# Varying a minibinder against the small subunit of a monooxygenase

The target is the small subunit of monooxygenase from Pseudomonadota.

Target sequence: MSLNTDSNFFTPGKRYFRTFSPGDDFYEALIEMHRDLTAEQSAMVNARLILLLANHIGDISVLREAMKIARDGA

Starting binder sequence: SNEEEAEEIAAALGRSNARPLKGANPEDFLLFLAYLEQKFRQFKQEADSDEQAKAIIRAIQRTARELIKKYAPKEKREEFLRILDKIAEKFLN

Folding the sequences together gives this model.
């Protein structure tokens, strides 16, 4: 199974301004999660979130592909 | 027009990011920059024309520069501006 790099976010029934999508809602929530955190706290919650999301995805080959793409953009 | 639409999109993005970036840690600016790269890719794929995509990307680039100049730590500001410009150039050329 290969990684899907196209938009895959979903919110049933919600309408979005022309160029906005559920992925933008996720980003907004994500940046707000970091509000008032120290840098150390922010790093910790990012690590926790990554592992929570990775567990939901489940497929290790998909996760390895995502890690490669993320690292290559560094 | 493409320019008017681009400014509306950029203004909306600017409003939604001003408060979260005020007083933010450097990681939040990197998250913002990574998000912009994702949006630029989306606009290139989904816009009605290459002209429209580039107008949107340039408008967002201008807005993002203002946010970085206003809210980013002084010692990181030039670095974040350089990263932003590098990201935008990938989609403008």
């Amino acid at each position: 199974m290969s990684l899907n790099t196209d938009s895959n976010f979903f919110t049933p029934g919600k309408r979005y301004f022309r160029t906005f999508s559920p992925g933008d809602d996720f980003y907004e929530a994500l940046i707000e999660m970091h509000r008032d955190l120290t840098a150390e706290q922010s790093a910790m919650v990012n690590a926790r979130l990554i592992l929570l999301l990775a567990n939901h995805i489940g497929d290790i080959s998909v996760l390895r592909e995502a890690m490669k793409i993320a690292r290559d953009g560094a | 027009s493409n320019e008017e639409e681009a400014e509306e999109i950029a203004a909306a993005l600017g409003r939604s990011n001003a408060r979260p970036l005020k007083g933010a840690n450097p990681e939040d600016f990197l998250l913002f920059l990574a998000y912009l790269e994702q949006k630029f890719r989306q606009f290139k794929q989904e816009a009605d024309s290459d002209e429209q995509a580039k107008a949107i990307i340039r408008a967002i680039q201008r807005t993002a520069r203002e946010l970085i100049k206003k809210y980013a730590p002084k010692e990181k500001r030039e670095e974040f501006l350089r990263i932003l410009d590098k990201i935008a150039e990938k989609f403008l050329n």

All structures and binding effects described here are computed, and would take experiments to confirm.

## Candidate 1: Tyr35Ile

The prediction places Tyr35Ile below the starting design, which remains the template, the best design so far and the one on which each mutation is made. Tyr35, in the binder's second helix, hydrogen bonds to target Asp24 and rests against target Tyr27. Isoleucine has neither the hydroxyl nor the ring, which plausibly explains the drop, although the variant cannot be placed on the target reliably enough to read its contacts.

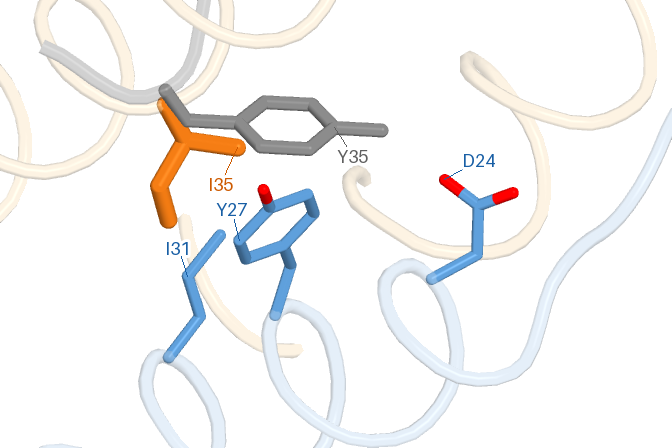
Tyr35Ile, with the old side chain in gray, the new one in orange, and target Asp24, Tyr27 and Ile31 in blue. The close-ups each come from a single predicted structure, whose polar contacts are dashed; some don't hold up in repeat predictions, and the text doesn't count them.

## Candidate 2: Ile9Ser

Under Ile9Ser, the predicted affinity hardly moves. In the binder's first helix, Ile9 lies against target Thr19, and serine replaces that packing with a hydrogen bond to the same residue. Binder Leu31 also loses touch with target Ile31. The polar gain may offset the nonpolar losses, and the template keeps Ile9.

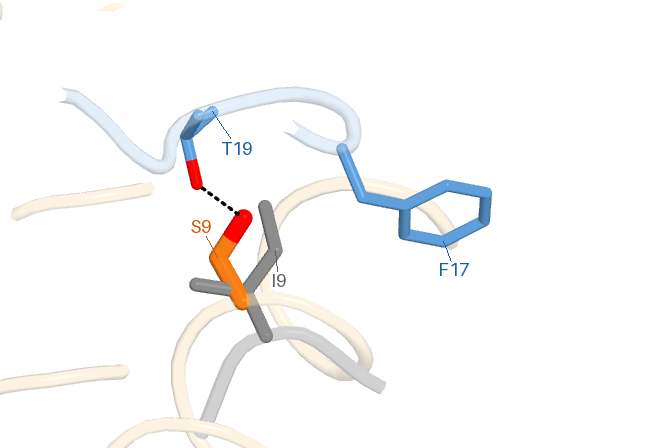
Ile9Ser beside target Phe17 and Thr19.

## Candidate 3: Asp48Tyr

The Asp48Tyr variant is expected to bind about as well as the template. Asp48, in a binder loop, forms a salt bridge with target Arg18, whereas the uncharged tyrosine finds no lasting partner. The bridge therefore seems to contribute little, as is common when water competes for both charges. Asp48 stays.

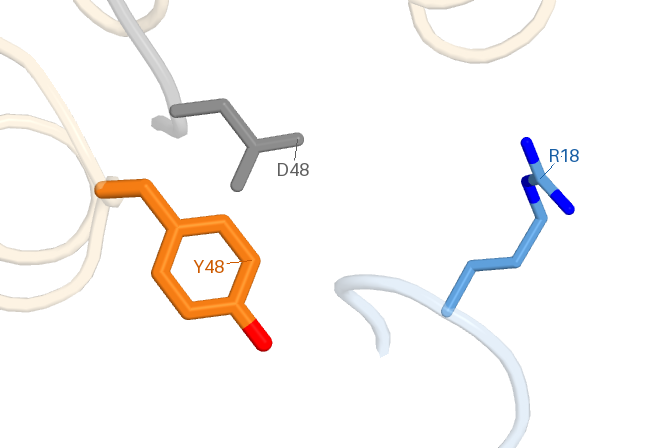
Asp48Tyr shown with target Arg18.

## Candidate 4: Glu5Asp

Glu5Asp comes out level with the template in the prediction and is not kept. Glu5, in the binder's first helix, also pairs with target Arg18. Aspartate preserves the charge but is one carbon shorter, and the salt bridge disappears, as does the packing of binder Asn17 against target Tyr27. Again, a single bridge to this arginine looks dispensable.

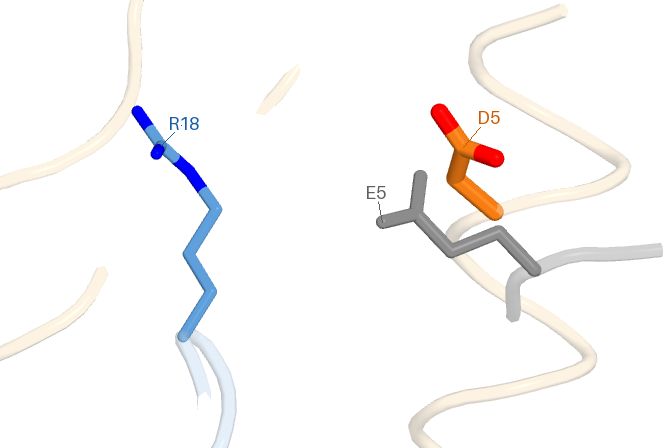
Glu5Asp alongside target Arg18.

## Candidate 5: Pro20Tyr

With Pro20Tyr, the computed affinity stays about where it was. Pro20, in the binder's first helix, touches only target Ile31, while tyrosine spreads across target Tyr27, Glu28 and Ile31. Meanwhile, binder Asp28 loses its packing against target His34, which may cancel any benefit of the broader contact. The template is unchanged.

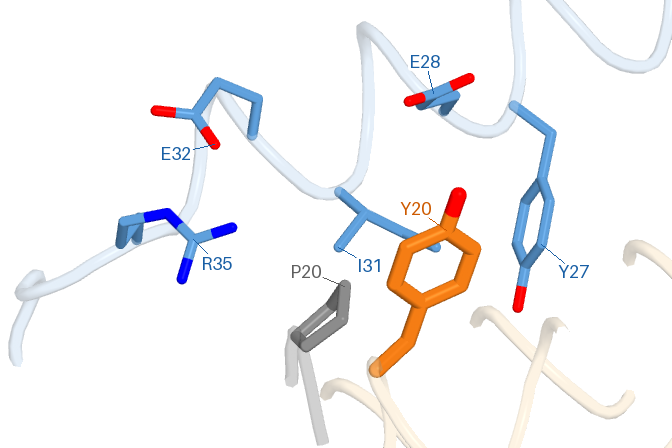
Pro20Tyr among target Tyr27, Glu28, Ile31, Glu32 and Arg35.

## Candidate 6: Ser16Arg

The Ser16Arg variant is predicted to bind better, and it becomes the template. Ser16, in the binder's first helix, has no consistent contact with the target. Arginine lies against target Phe20 and forms salt bridges with target Asp25 and Glu28. Its long aliphatic stem and positive tip appear well matched to an aromatic ring beside an acidic patch.

The binder also shifts on the target. Its Leu31 now meets target Tyr27, and its Phe43 and Glu46 meet target Phe17, while its Lys39 and Phe43 let go of target Thr19. Some of the gain may come from this repositioning.

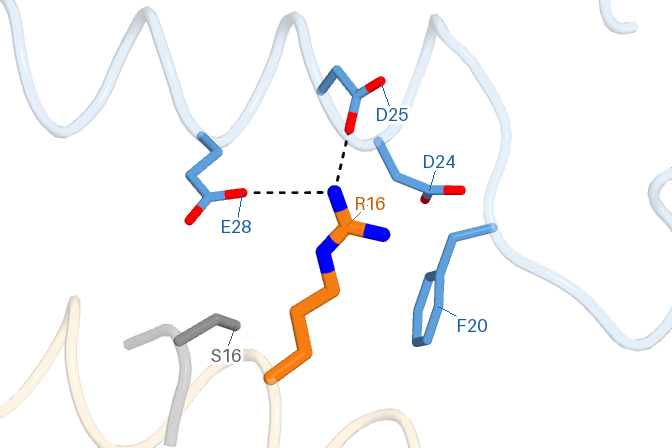
Ser16Arg with target Phe20, Asp24, Asp25 and Glu28.

## Candidate 7: Ala12Val

Modelling puts Ala12Val on a par with the new template, so alanine stays. Ala12, in the binder's first helix, now sits against target Phe20, and valine does the same. The extra bulk finds no new partner, while binder Phe43, Glu46 and Gln52 lose contact with target Phe17 at no apparent net cost.

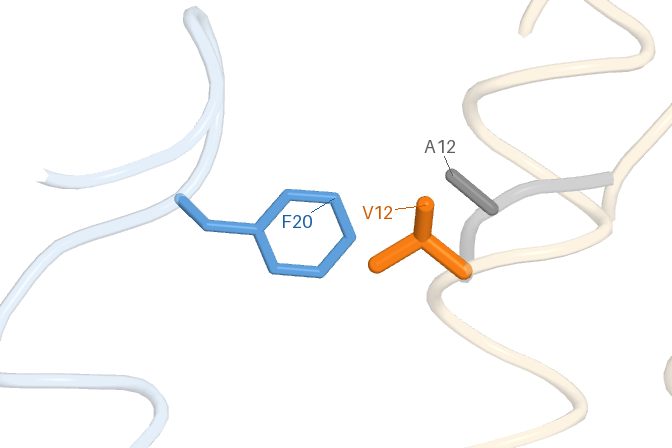
Ala12Val next to target Phe20.

## Candidate 8: Lys39Ile

Under Lys39Ile, the predicted affinity falls steeply. Lys39, in the binder's second helix, forms a salt bridge with target Asp24. Isoleucine is shorter and uncharged, so it may leave that carboxylate at the interface without a countercharge. This inference rests on the old contact alone, because the variant's position on the target is uncertain. Lys39 is retained.

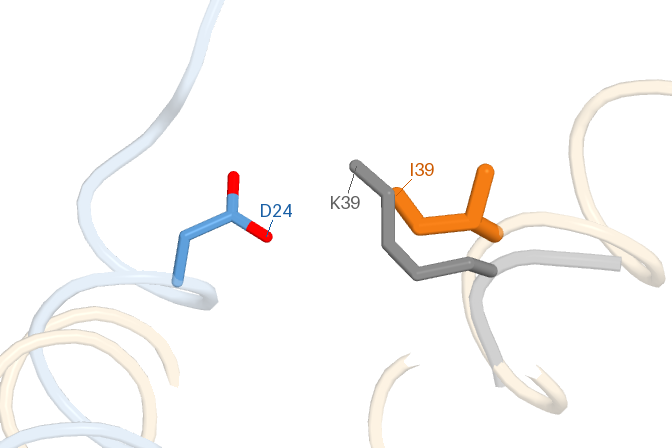
Lys39Ile, laid onto the template's pose, with target Asp24.

## Candidate 9: Glu27Val

The Glu27Val variant is expected to bind more tightly, and the mutation joins Ser16Arg in the template. Glu27, early in the binder's second helix, only grazes target Ala39, whereas valine settles against both Ala39 and Ser42 of the target. Nearby, binder Asn25 gains packing with target Thr38 and Ala39 and a hydrogen bond to target Ser42, although binder Glu46 leaves target Phe17. A compact, uncharged side chain seems to suit these small target residues and may help seat the neighbouring binder loop.

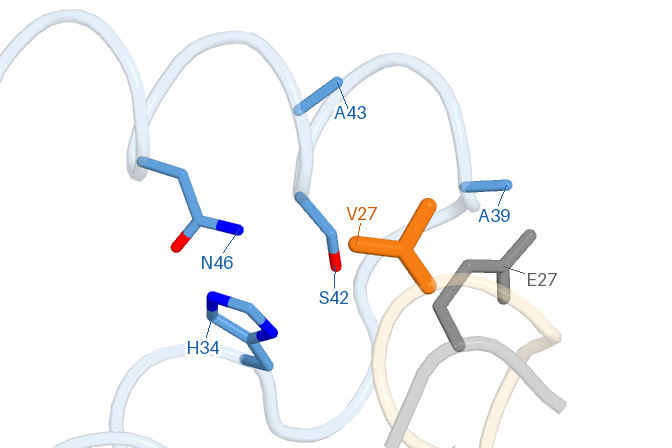
Glu27Val with target His34, Ala39, Ser42, Ala43 and Asn46.

## Candidate 10: Asn25Tyr

The prediction ranks Asn25Tyr far below the template, which keeps asparagine. From its binder loop, Asn25 hydrogen bonds to the backbone of target Leu37 and to target Ser42, while touching target Thr38 and Ala39. Tyrosine preserves only the Thr38 contact. Binder Val27 also comes away from target Ala39 and Ser42, and binder Asp28 from target Ile31, with only a contact between binder Ile9 and target Thr19 in return. The ring probably cannot fit where the small amide makes its bonds.

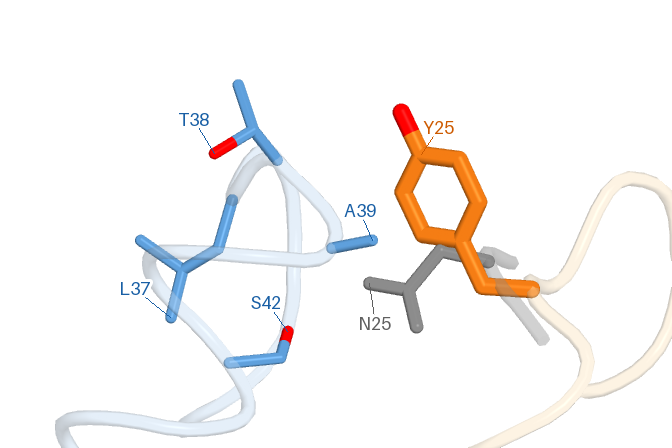
Asn25Tyr beside target Leu37, Thr38, Ala39 and Ser42.

## Candidate 11: Pro20Leu

With Pro20Leu, the computed affinity rises, and the mutation is carried forward with Ser16Arg and Glu27Val. Where proline touches only target Ile31, leucine also reaches target Glu28 and Glu32. Binder Arg19 gains a salt bridge to target Glu28, and binder Asn17 and Glu46 gain packing with target Tyr27 and Phe17 respectively, though binder Asn25 loses target Thr38.

Leucine may fit this stretch of target helix well while relaxing the binder's first helix. Tyrosine also removed the proline and widened the contact, without benefit on the earlier template, so side-chain shape or the intervening mutations probably matter too.

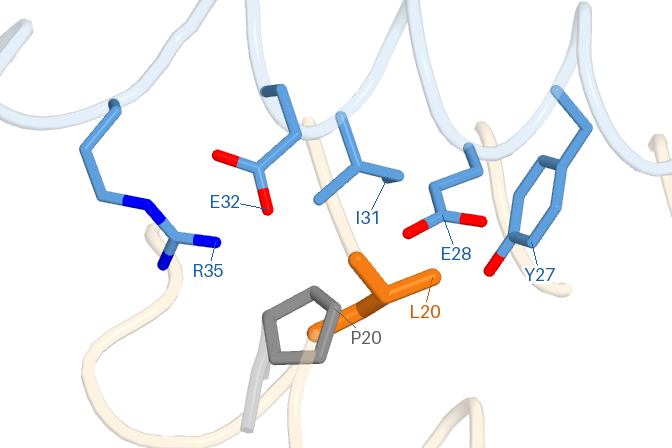
Pro20Leu among target Tyr27, Glu28, Ile31, Glu32 and Arg35.

## Candidate 12: Leu31Ile

The Leu31Ile variant is predicted to bind about equally well and is not adopted. Leu31, in the binder's second helix, covers a hydrophobic patch formed by target Tyr27, Leu30 and Ile31. Isoleucine misses target Leu30 but holds the others, and binder Asn25 regains target Thr38. The patch appears to tolerate different branching in a side chain of the same size.

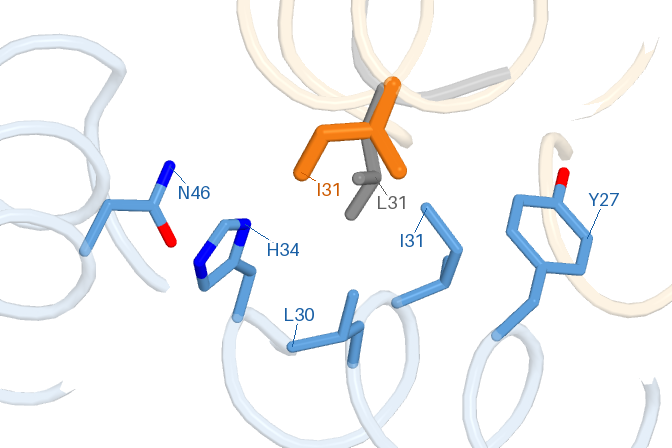
Leu31Ile facing target Tyr27, Leu30, Ile31, His34 and Asn46.

## Candidate 13: Leu31Tyr

Modelling places Leu31Tyr far beneath the template, so leucine remains. Tyrosine at this binder position keeps target Ile31 but gives up Tyr27 and Leu30, instead leaning on target His34 and hydrogen bonding to it and to target Asn46. Binder Asn25 and Val27 both lose target Ala39, and Asn25 loses its bond to target Ser42.

New contacts from binder Leu20 to target Tyr27, and from binder Gln45 to the backbone of target Ser7, do not compensate. The likely lesson is that added hydrogen bonds cannot pay for a rigid ring that uncovers the hydrophobic patch and unsettles the nearby loop.

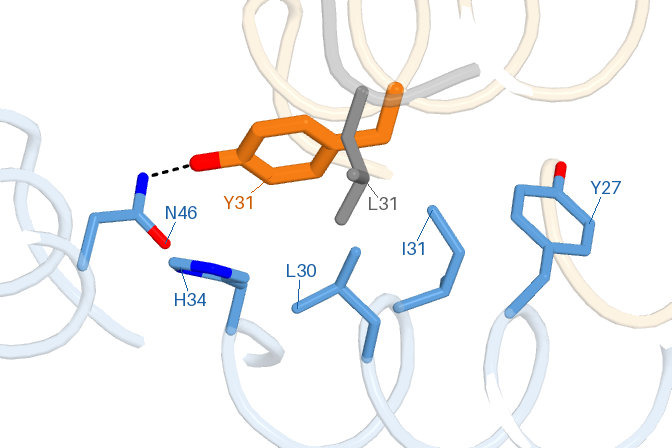
Leu31Tyr with target Tyr27, Leu30, Ile31, His34 and Asn46.

## Candidate 14: Glu8Ala

Under Glu8Ala, the expected affinity is essentially unchanged. Neither glutamate nor alanine at this position in the binder's first helix makes a persistent target contact, so trimming the side chain presumably removes little that matters. The template keeps Glu8.

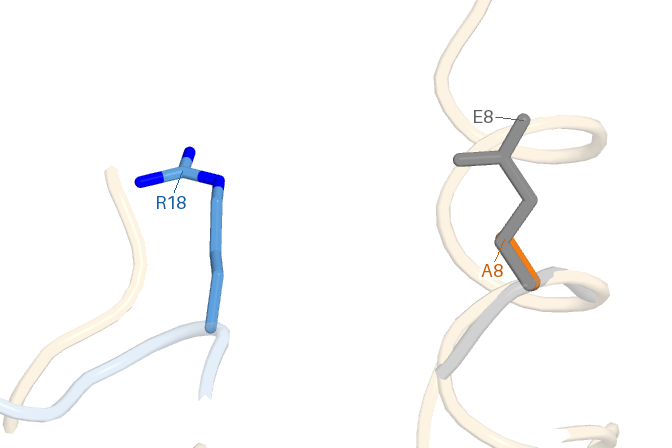
Glu8Ala shown with target Arg18.

## Candidate 15: Ala12Arg

The Ala12Arg variant is computed to bind much like the template and is set aside. Arginine preserves this first-helix position's contact with target Phe20 and adds a hydrogen bond to the backbone of target Arg18. The cost of ordering a long side chain may absorb that gain, and unlike binder Arg16, this arginine finds no acidic partner on the target.

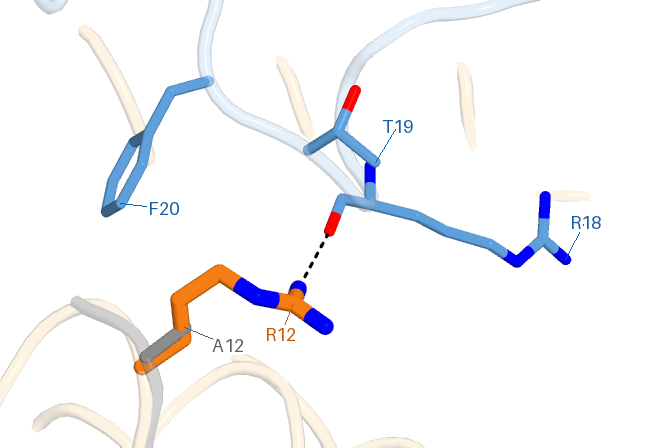
Ala12Arg alongside target Arg18, Thr19 and Phe20.

## Candidate 16: Gln45His

The prediction leaves Gln45His level with the template. Gln45, late in the binder's second helix, lies against target Asp6 and hydrogen bonds to it, while histidine only brushes that residue. This bond to a target loop seems to add little, and glutamine stays.

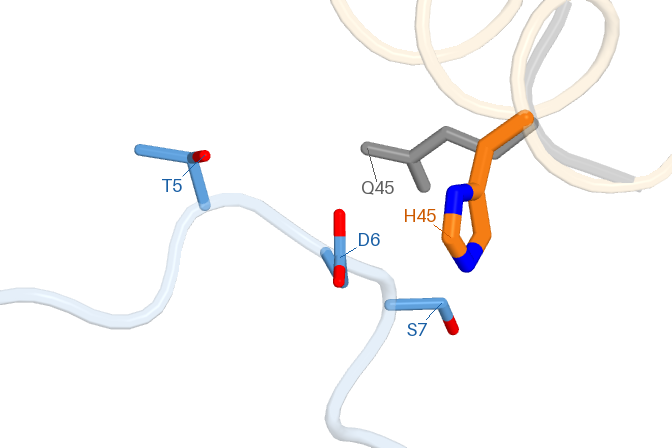
Gln45His near target Thr5, Asp6 and Ser7.

## Candidate 17: Phe43Ile

With Phe43Ile, the modelled affinity holds about steady, and the template is unchanged. Phe43, in the binder's second helix, rests on target Phe17, which the smaller isoleucine scarcely reaches. Other contacts may make up the difference: binder Lys39 hydrogen bonds to the backbone of target Thr19, and binder Glu46 meets target Arg15 and bonds to the backbone of target Tyr16.

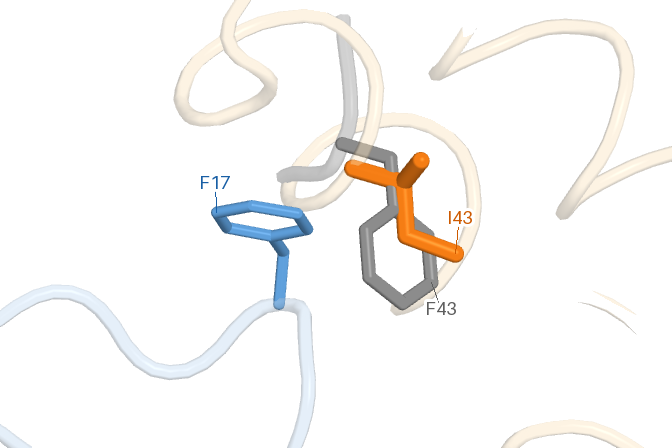
Phe43Ile next to target Phe17.

## Candidate 18: Leu31Met

The Leu31Met variant is expected to bind about as well as the template and is not kept. Methionine at this second-helix position retains target Leu30 and Ile31 and trades target Tyr27 for His34. Binder Phe32 also loses target Tyr27. A flexible nonpolar chain can apparently adapt to this patch in a way that tyrosine cannot.

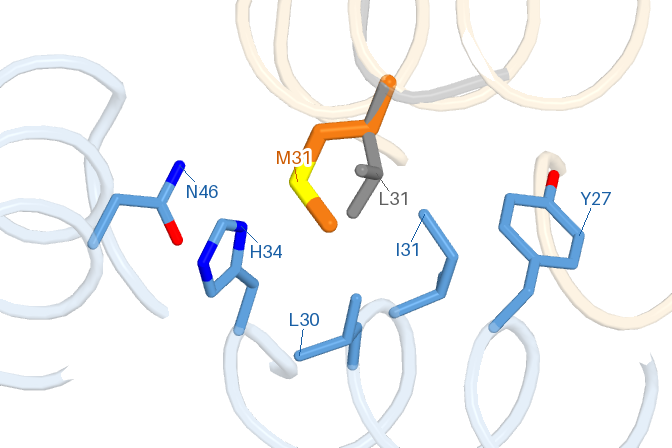
Leu31Met facing target Tyr27, Leu30, Ile31, His34 and Asn46.

## The best design: Ser16Arg, Pro20Leu and Glu27Val

Candidate 11 is the best of the series. It is predicted to bind far better than the starting design, and its interface is modelled with confidence.

Final binder sequence: SNEEEAEEIAAALGRRNARLLKGANPVDFLLFLAYLEQKFRQFKQEADSDEQAKAIIRAIQRTARELIKKYAPKEKREEFLRILDKIAEKFLN

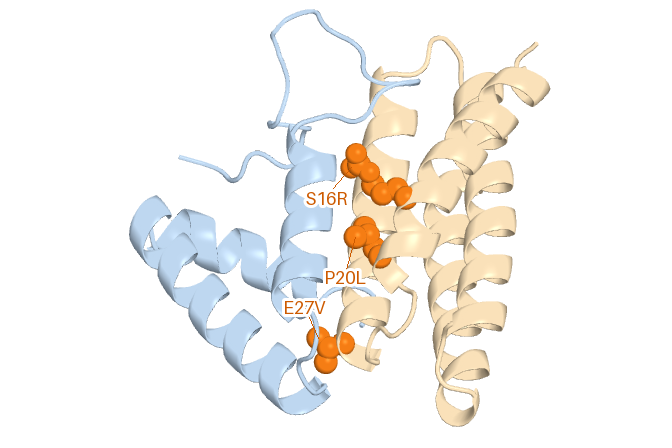
The whole final complex, with the target in pale blue, the binder in pale orange, and the Ser16Arg, Pro20Leu and Glu27Val side chains as orange spheres.

## What this target wants from a binder

The predictions favor a binder that matches both the acidic and the hydrophobic parts of the target's helical surface from Asp24 to His34. The acidic part suits long, positive side chains: binder Lys39 for target Asp24, and binder Arg16 for target Asp25 and Glu28. Binder Tyr35 links the two chemistries, offering a hydroxyl to target Asp24 and a ring to target Tyr27.

Around target Ile31, the predictions favor medium-sized nonpolar side chains, with leucine at binder position 20 and leucine, isoleucine or methionine at position 31. Near target Leu37, Ala39 and Ser42, they favor compact ones: binder Asn25 for hydrogen bonding and Val27 for packing.

The changes to avoid are tyrosine at binder position 25 or 31, and isoleucine in place of binder Lys39 or Tyr35. The substitutions tried at binder positions 5, 8, 9, 12, 43, 45 and 48 make little predicted difference. Most of these face the target's N-terminal loop regions, where gaining or losing a contact appears to matter much less than it does along the helical surface.